Mutating a minibinder against an Enterobacterales phage protein

A tryptophan on a helix marks one part of the binding site on the target, a phage protein from Enterobacterales, and strands and loops supply much of the rest. All structures here were modeled, so every effect on binding is a prediction and none is a measurement.

Target sequence, possibly a single domain: MIEFNLNPITGDLTFDDLPLGIDTEEGFCKSGLYHELIKRKAVNKTMPNHYLVDSVAFFDKEFQVTIRPVCYGFPFMLHLVDKNSQYYNALNDWNARTNIHMLNESVKSLSDWLRESLNLDTPDTTETDMIRWRFEWGRISVSYEIKSFNHGIYLTWNIM

Starting binder, 63 residues: SLYEKFEKLYDKKQKTIYEIYINGGSFDDLISYIMKELGIDDDKEEELIEVYFYYLYPRDFPR

Computed backbone of the complex, before any changes:
């Protein structure tokens, strides 16, 4: 299983010790990481600017990771969904996925786990629907929103 | 604006749009459905994709 490692101080990130460069889609697709993921058949393009790595180990959890390179003025972003979560099991069921009680509980439990795992300080934002830590390189959040009901851990790098 | 047209469509058709993708459709099938419902041509497809991203990620890039 591919291992995900993040240094929360620097924002440096690796998949199996291969660095992730914060880049456009063109730069990502030319990267050594992308070519290795393709060689292993471990990455799929699911929609424009979105690259799915279906099984990634991060501490004691398994995540589905979406890599979204810089596009349309959006920063480089990773979206992590816990594969052993009620949310992940609800991805094919609109009524289950939009359950606000489940989403609120997931934000709390996943953010508590993340804070402990990365030894993070006090969040800069604490809302029922969003827990966020800001860094010099970008931000880490656990959130959902009520337009698309997108949810998970989000790593976002500042646009340079 | 295309965003306003999309938002009105999505507010009325959230479940339908979501289910097109999960019932064996593709992102291309989803975008084609939306273009048909909004009465827009292929020359607006790139703009629609950008609009869809603003809708998916409202917290990441305010408009």
């Amino acid at each position: 299983m591919i291992e995900f490692n993040l240094n929360p101080i620097t924002g440096d990130l690796t998949f199996d010790d291969l660095p992730l460069g914060i880049d456009t889609e063109e730069g990502f697709c030319k990267s050594g990481l992308y070519h290795e993921l393709i060689k292993r058949k471990a990455v799929n393009k699911t929609m424009p600017n979105h690259y799915l790595v279906d099984s990634v180990a991060f501490f004691d959890k398994e995540f589905q990771v979406t890599i979204r390179p810089v596009c349309y003025g959006f920063p480089f972003m990773l979206h992590l969904v816990d594969k052993n979560s009620q949310y992940y099991n609800a991805l094919n069921d609109w009524n289950a996925r939009t359950n606000i009680h489940m989403l609120n509980e997931s934000v709390k439990s996943l953010s508590d786990w993340l804070r402990e795992s990365l030894n993070l300080d006090t969040p800069d934002t604490t809302e029922t629907d969003m827990i966020r830590w800001r860094f010099e390189w970008g931000r880490i959040s656990v959130s959902y929103e009520i337009k698309s009901f997108n949810h998970g851990i989000y790593l976002t790098w500042n646009i340079m | 604006s295309l965003y306003e047209k999309f938002e009105k469509l999505y507010d009325k058709k959230q479940k339908t749009i979501y289910e097109i993708y999960i019932n064996g459709g593709s992102f291309d099938d989803l975008i084609s459905y939306i273009m048909k419902e909004l009465g827009i041509d292929d020359d607006k497809e790139e703009e629609l994709i950008e609009v869809y991203f603003y809708y998916l990620y409202p917290r990441d890039f305010p408009r």

The binder's first helix lay against target W94, its third helix against target Y72 and F74, and its C-terminal loop reached target H50, R68 and R139. Each round mutated the best binder so far, called the reference, and was compared with it.

Round 1 combined K15Y, E46P, E50Y and R59D, and predicted affinity fell sharply. No reliable pose emerged. The original residues had touched target W94 (K15), Y72 (E46 and E50) and D129 (R59, through a salt bridge). Proline may also have distorted the third helix, but no single cause could be separated.

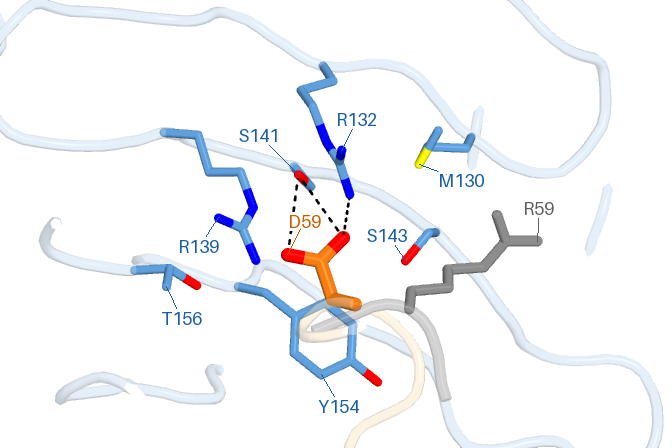
R59D near target M130, R139 and S143, with the old side chain gray, the new one orange and target residues blue. The close-ups each come from a single predicted structure, whose polar contacts are dashed; the text follows the consensus of the predictions, so the two can differ.

P58G and D60A, in round 2, were predicted to weaken binding greatly, and the binder could not be placed with confidence. P58 had rested on target E145, and D60 had paired with target R139. Glycine plausibly loosened the loop, while alanine could form no salt bridge.

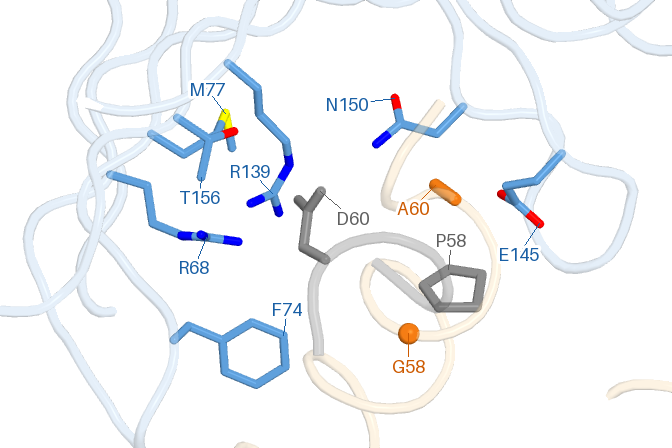
D60A and P58G overlaid on the earlier pose, near target R139 and E145.

Round 3 introduced Q14T, E46A, Y54F and F61W and came out far behind in the prediction, with its pose uncertain. Q14 had packed against target W94, E46 had hydrogen-bonded to target Y72, and both aromatics had met target F74. Which change mattered was unclear.

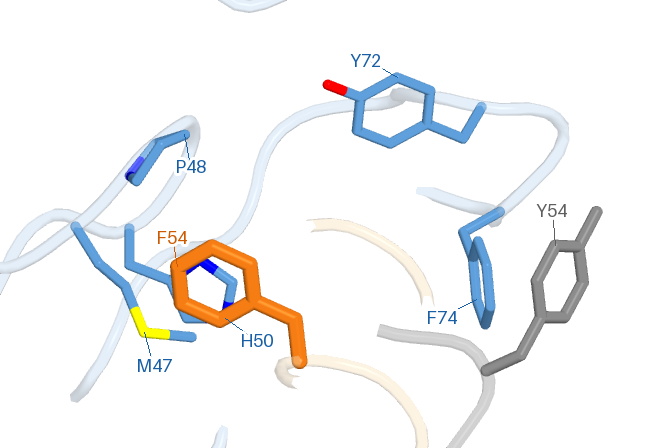
Y54F overlaid on the earlier pose, near target Y72 and F74.

With E7Y and E46N in round 4, predicted affinity dropped steeply and no dependable complex formed. Tyrosine could not reproduce the salt bridge from E7 to target K147, and the shorter asparagine may not have reached target Y72.

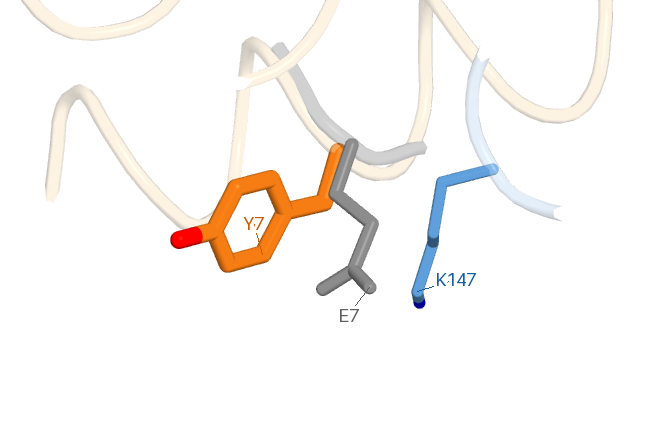
E7Y overlaid on the earlier pose, near target K147.

Round 5, carrying Y10D, L56E, Y57H and P58N, heavily underperformed in silico and gave no trustworthy pose. Y10 and L56 had only grazed the target, whereas Y57 had hydrogen-bonded to target H50 and packed against R68, F74 and M77. Histidine may have covered that patch poorly, and the new acid at 56 may have been repelled by target E145.

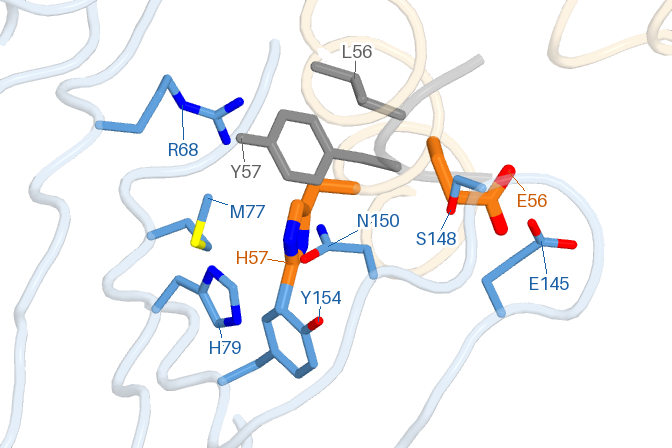
Y57H and L56E near target R68, M77 and E145.

Y10F, K15L, F53V and F61I were predicted to weaken binding in round 6. F10 remained marginal, and L15 and I61 kept their predecessors' contacts with target W94 and F74. F53 had spanned target P48, H50, C71, Y72 and F74, but valine reached only the last two, and binder Y57 left F74. Thinner packing here was a possible cause.

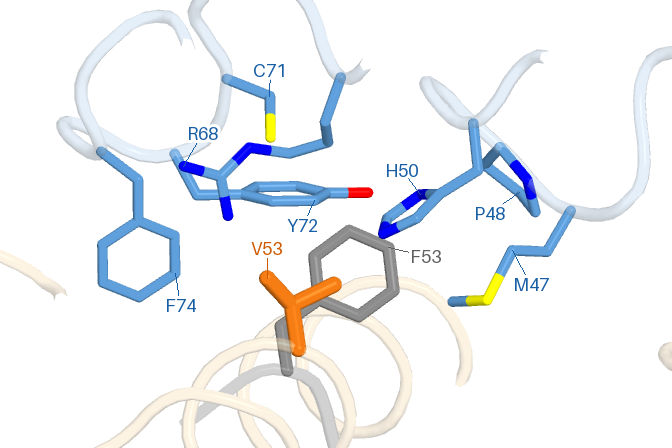
F53V near target P48, H50, Y72 and F74.

Round 7 paired Q14R with E50K, and predicted affinity fell a long way, leaving the pose unresolved. The old side chains had packed on target W94 and Y72, respectively. Added positive charge may have been unwelcome, particularly at position 14, near target K147.

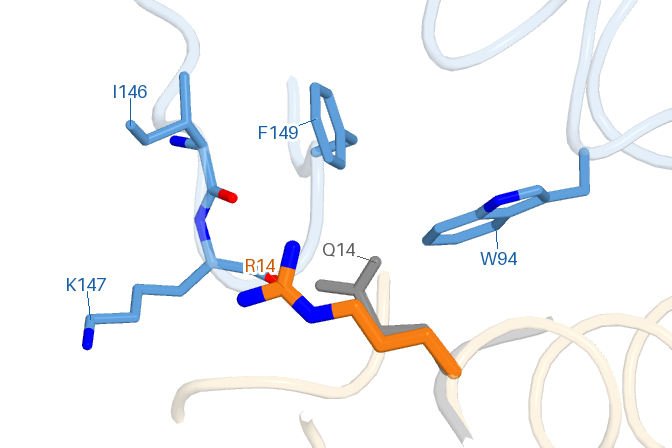
Q14R overlaid on the earlier pose, near target W94 and K147.

In round 8, N23A and Y54R raised predicted affinity, and both were carried into a new reference. N23 had made no stable contact, and alanine just brushed target N92. Arginine touched target F74 less than tyrosine had. Binder Y10 gained packing on target K147, while Y55 lost its hydrogen bond to that residue's backbone. These contacts did not explain the gain, although alanine's preference for helices may have helped.

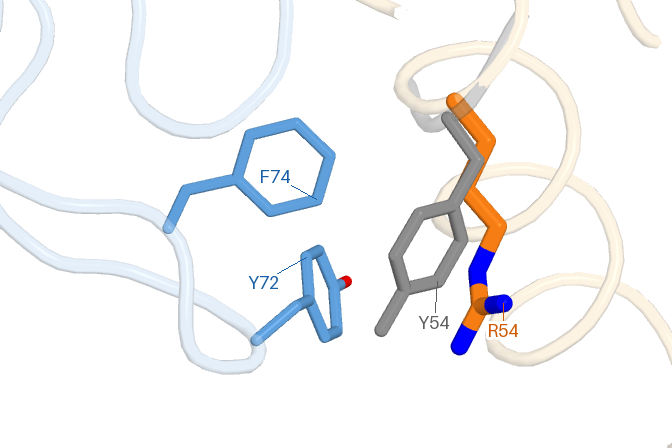
Y54R near target Y72 and F74.

K15E, E19K, F27S and Y55L left round 9 far behind in the prediction. Much persisted: E15 still met target W94, L55 still met K147, and S27 stayed on M47 and P48 while adding a backbone hydrogen bond to T46. K19 lost a glancing contact with W94. Elsewhere, binder F53 left target P48 and D60 lost a salt bridge to target R68. Removing two aromatic rings may have cost buried surface.

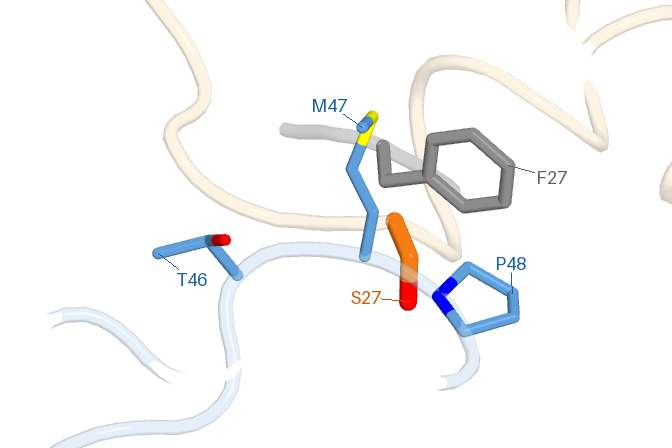
F27S near target T46, M47 and P48.

Round 10 tested R59D with P62L, and predicted affinity fell. R59 had formed salt bridges with target D129 and E145, packed on M130 and hydrogen-bonded to the Y144 backbone. Aspartate only skimmed target R139, although binder R63 picked up M130. Neither residue at 62 made steady contact. In this loop arrangement, the aspartate apparently found nothing to replace the lost interactions.

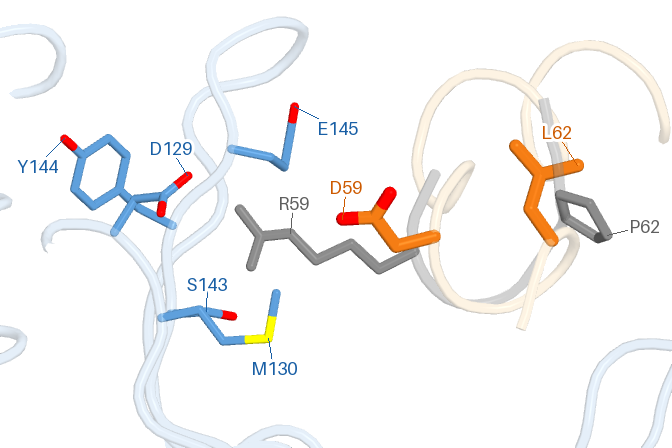
R59D and P62L near target D129, M130 and E145.

L56V and D60A, in round 11, underperformed in silico by a wide margin. L56 had packed on target M47 and made a backbone hydrogen bond to N150, whereas valine had no stable partner. Alanine gave up salt bridges to target R68 and R139. The binder shifted, and its E7 and E46 came away from target K147 and Y72. Both variants with D60A had now done poorly, suggesting that this position needed a polar anchor.

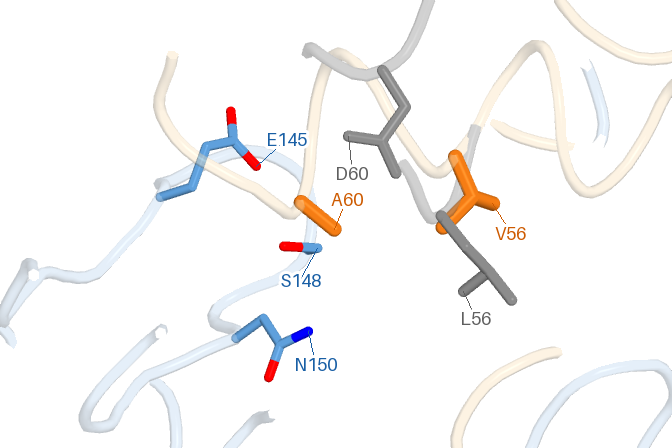
D60A and L56V near target E145, S148 and N150, with the old binder overlaid on the new pose.

Round 12 made I49V and Y57F, which were predicted to weaken binding severely. Valine kept target P48 but lost Y72. Without the hydroxyl, residue 57 no longer hydrogen-bonded to target H50, and it moved from R68, F74 and M77 to S148 and N150. Binder E7 and E46 again lost their partners. Vacating the H50 patch may have contributed.

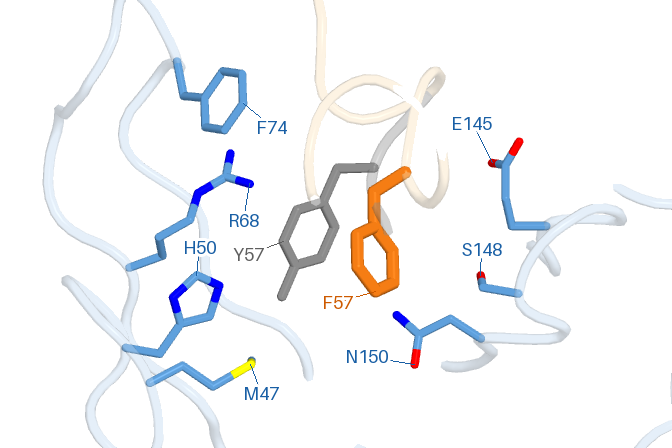
Y57F near target H50, R68, S148 and N150.

E7D, E46P, Y55K and D60K brought a large fall in predicted affinity in round 13, with no credible pose. E7 and Y55 had engaged target K147, E46 had bonded to Y72, and D60 had paired with R68 and R139. Both new lysines thus replaced partners of positive residues, making repulsion plausible, and proline again interrupted the helix.

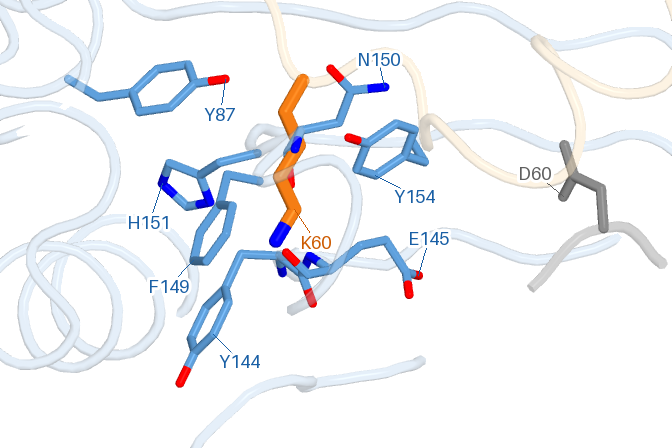
D60K overlaid on the earlier pose, near target E145, N150 and Y154.

Round 14 joined E50K to F53H and finished far behind in the prediction, without a settled pose. E50 had lain on target Y72, and F53 among P48, Y72 and F74, a largely nonpolar surface that probably suited histidine less well. E50K had also featured in round 7, but was never tested alone.

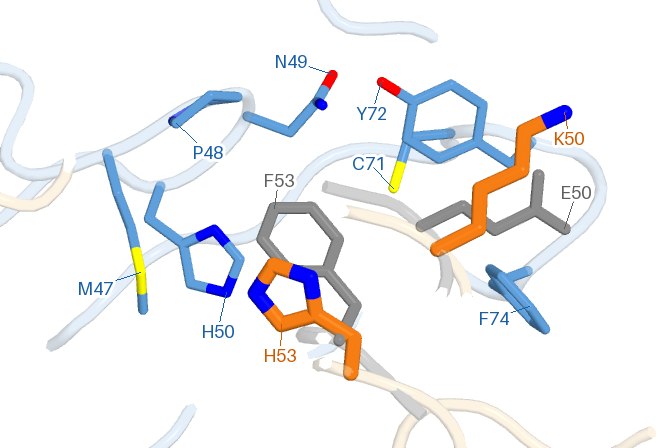
F53H and E50K near target P48, Y72 and F74.

For Y18K, A23L, E50V and R59K in round 15, predicted affinity dropped markedly and the placement was unreliable. Y18 had packed against target L91, W94 and R97 and hydrogen-bonded to R97 and the L91 backbone. Lysine would bring like charge to R97 and no ring to W94. The other mutations altered contacts with target N92, Y72 and D129, so the cause remained open.

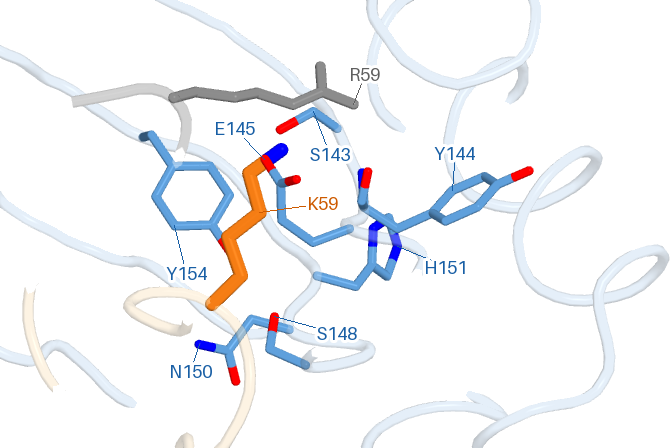
R59K overlaid on the earlier pose, near target Y144 and E145.

Round 16 combined F53I, L56V, R59D and D60Q, and predicted affinity rose sharply, making this the new reference. I53 kept target H50 and F74, gained M47 and released P48, C71 and Y72. The backbone hydrogen bond from residue 56 moved from target N150 to S148. D59 gave up the arginine's salt bridges, hydrogen-bonded to target S143 and packed on E145 and Y154. Q60 exchanged its predecessor's salt bridges for hydrogen bonds to target H50 and R68 and packing on M77.

The loop had in effect reassigned its roles. Q60 held the patch formerly occupied by binder Y57, now against target M47, S148 and N150, and binder R63 held R59's former partners D129, M130 and Y144. Since L56V and R59D had both appeared in unfavorable variants, the gain probably depended on the combination.

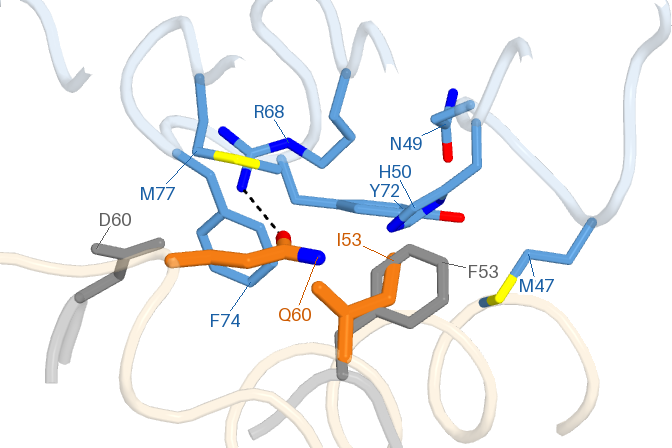
F53I and D60Q near target M47, H50, R68, F74 and M77.

Y18W, F27K, D59I and R63F, in round 17, were predicted to weaken binding greatly, and no convincing pose remained. Y18 had hydrogen-bonded to the target backbone at L91 and D93, and F27 had covered target M47 and P48. The nonpolar replacements at 59 and 63 could supply neither the hydrogen bond to target S143 nor the salt bridge to D129.

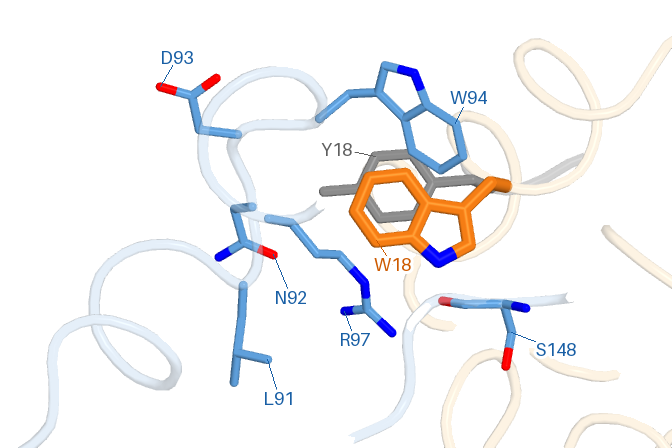
Y18W overlaid on the earlier pose, near target L91, D93, W94 and R97.

Round 18 introduced Y21F, Y57E, Q60W and R63N and strongly underperformed in silico. F21 kept target M47 but lost the hydrogen bond to the T46 backbone. E57 moved to target H50, R68 and M77, displacing the contacts of residue 60, where tryptophan found no steady partner. N63 retained only a backbone hydrogen bond to target R132. Filling the H50 patch was evidently insufficient amid these losses.

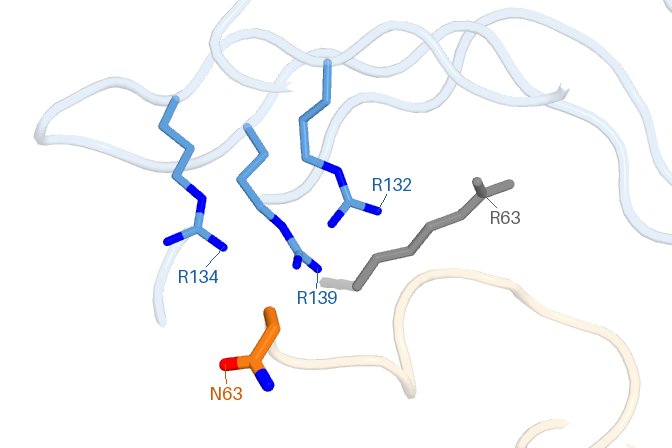
R63N near target R132, R134 and R139, with the old binder overlaid on the new pose.

With P58G and F61Y in round 19, predicted affinity fell steeply. Glycine lost the proline's packing on target E145 and K147. Y61 kept target F74 and P75 and added hydrogen bonds to R68 and R139, the latter through its backbone, but binder D11 and Y55 lost polar contacts with target K147. As in round 2, a more flexible loop may have been responsible.

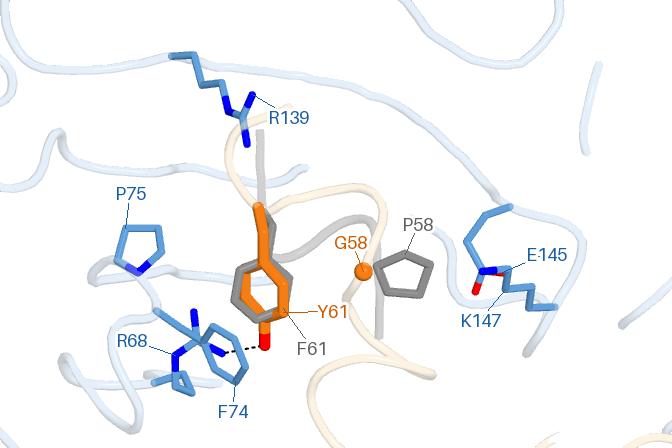
F61Y and P58G near target R68, F74, E145 and K147.

The best design overall came from round 16 and carried N23A, F53I, Y54R, L56V, R59D and D60Q. Its modeled interface was confident, and it far outperformed the starting binder in silico.

Final sequence: SLYEKFEKLYDKKQKTIYEIYIAGGSFDDLISYIMKELGIDDDKEEELIEVYIRYVYPDQFPR

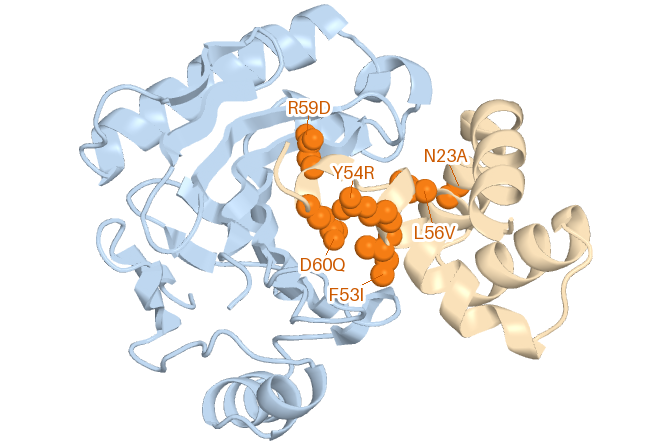
The final complex, with the target pale blue, the binder pale orange and side chains that differ from the start as orange spheres.

Because mutations always came in groups, preferences at single positions remain inferences. On the first helix, the predictions favor tyrosine at 18, whose ring meets target W94 and R97 and which bonds to the nearby backbone, and Y10, D11 and Q14 around target K147. They favor nonpolar cover for target M47, P48, Y72 and F74 from binder Y21, F27, I49, I53 and F61, with glutamates kept at 46 and 50 beside Y72. In the loop, they favor tyrosine at 57 and proline at 58, followed by a cooperating polar set: D59 for target S143, Q60 for target H50 and R68, and R63 for target D129.

The predictions disfavor variants with proline at 46, glycine at 58, lysine at 50, valine or histidine at 53, or alanine, lysine or tryptophan at 60. They also argue against judging loop residues separately, since D59 and V56 belonged to a predicted gain only when accompanied by each other, I53 and Q60.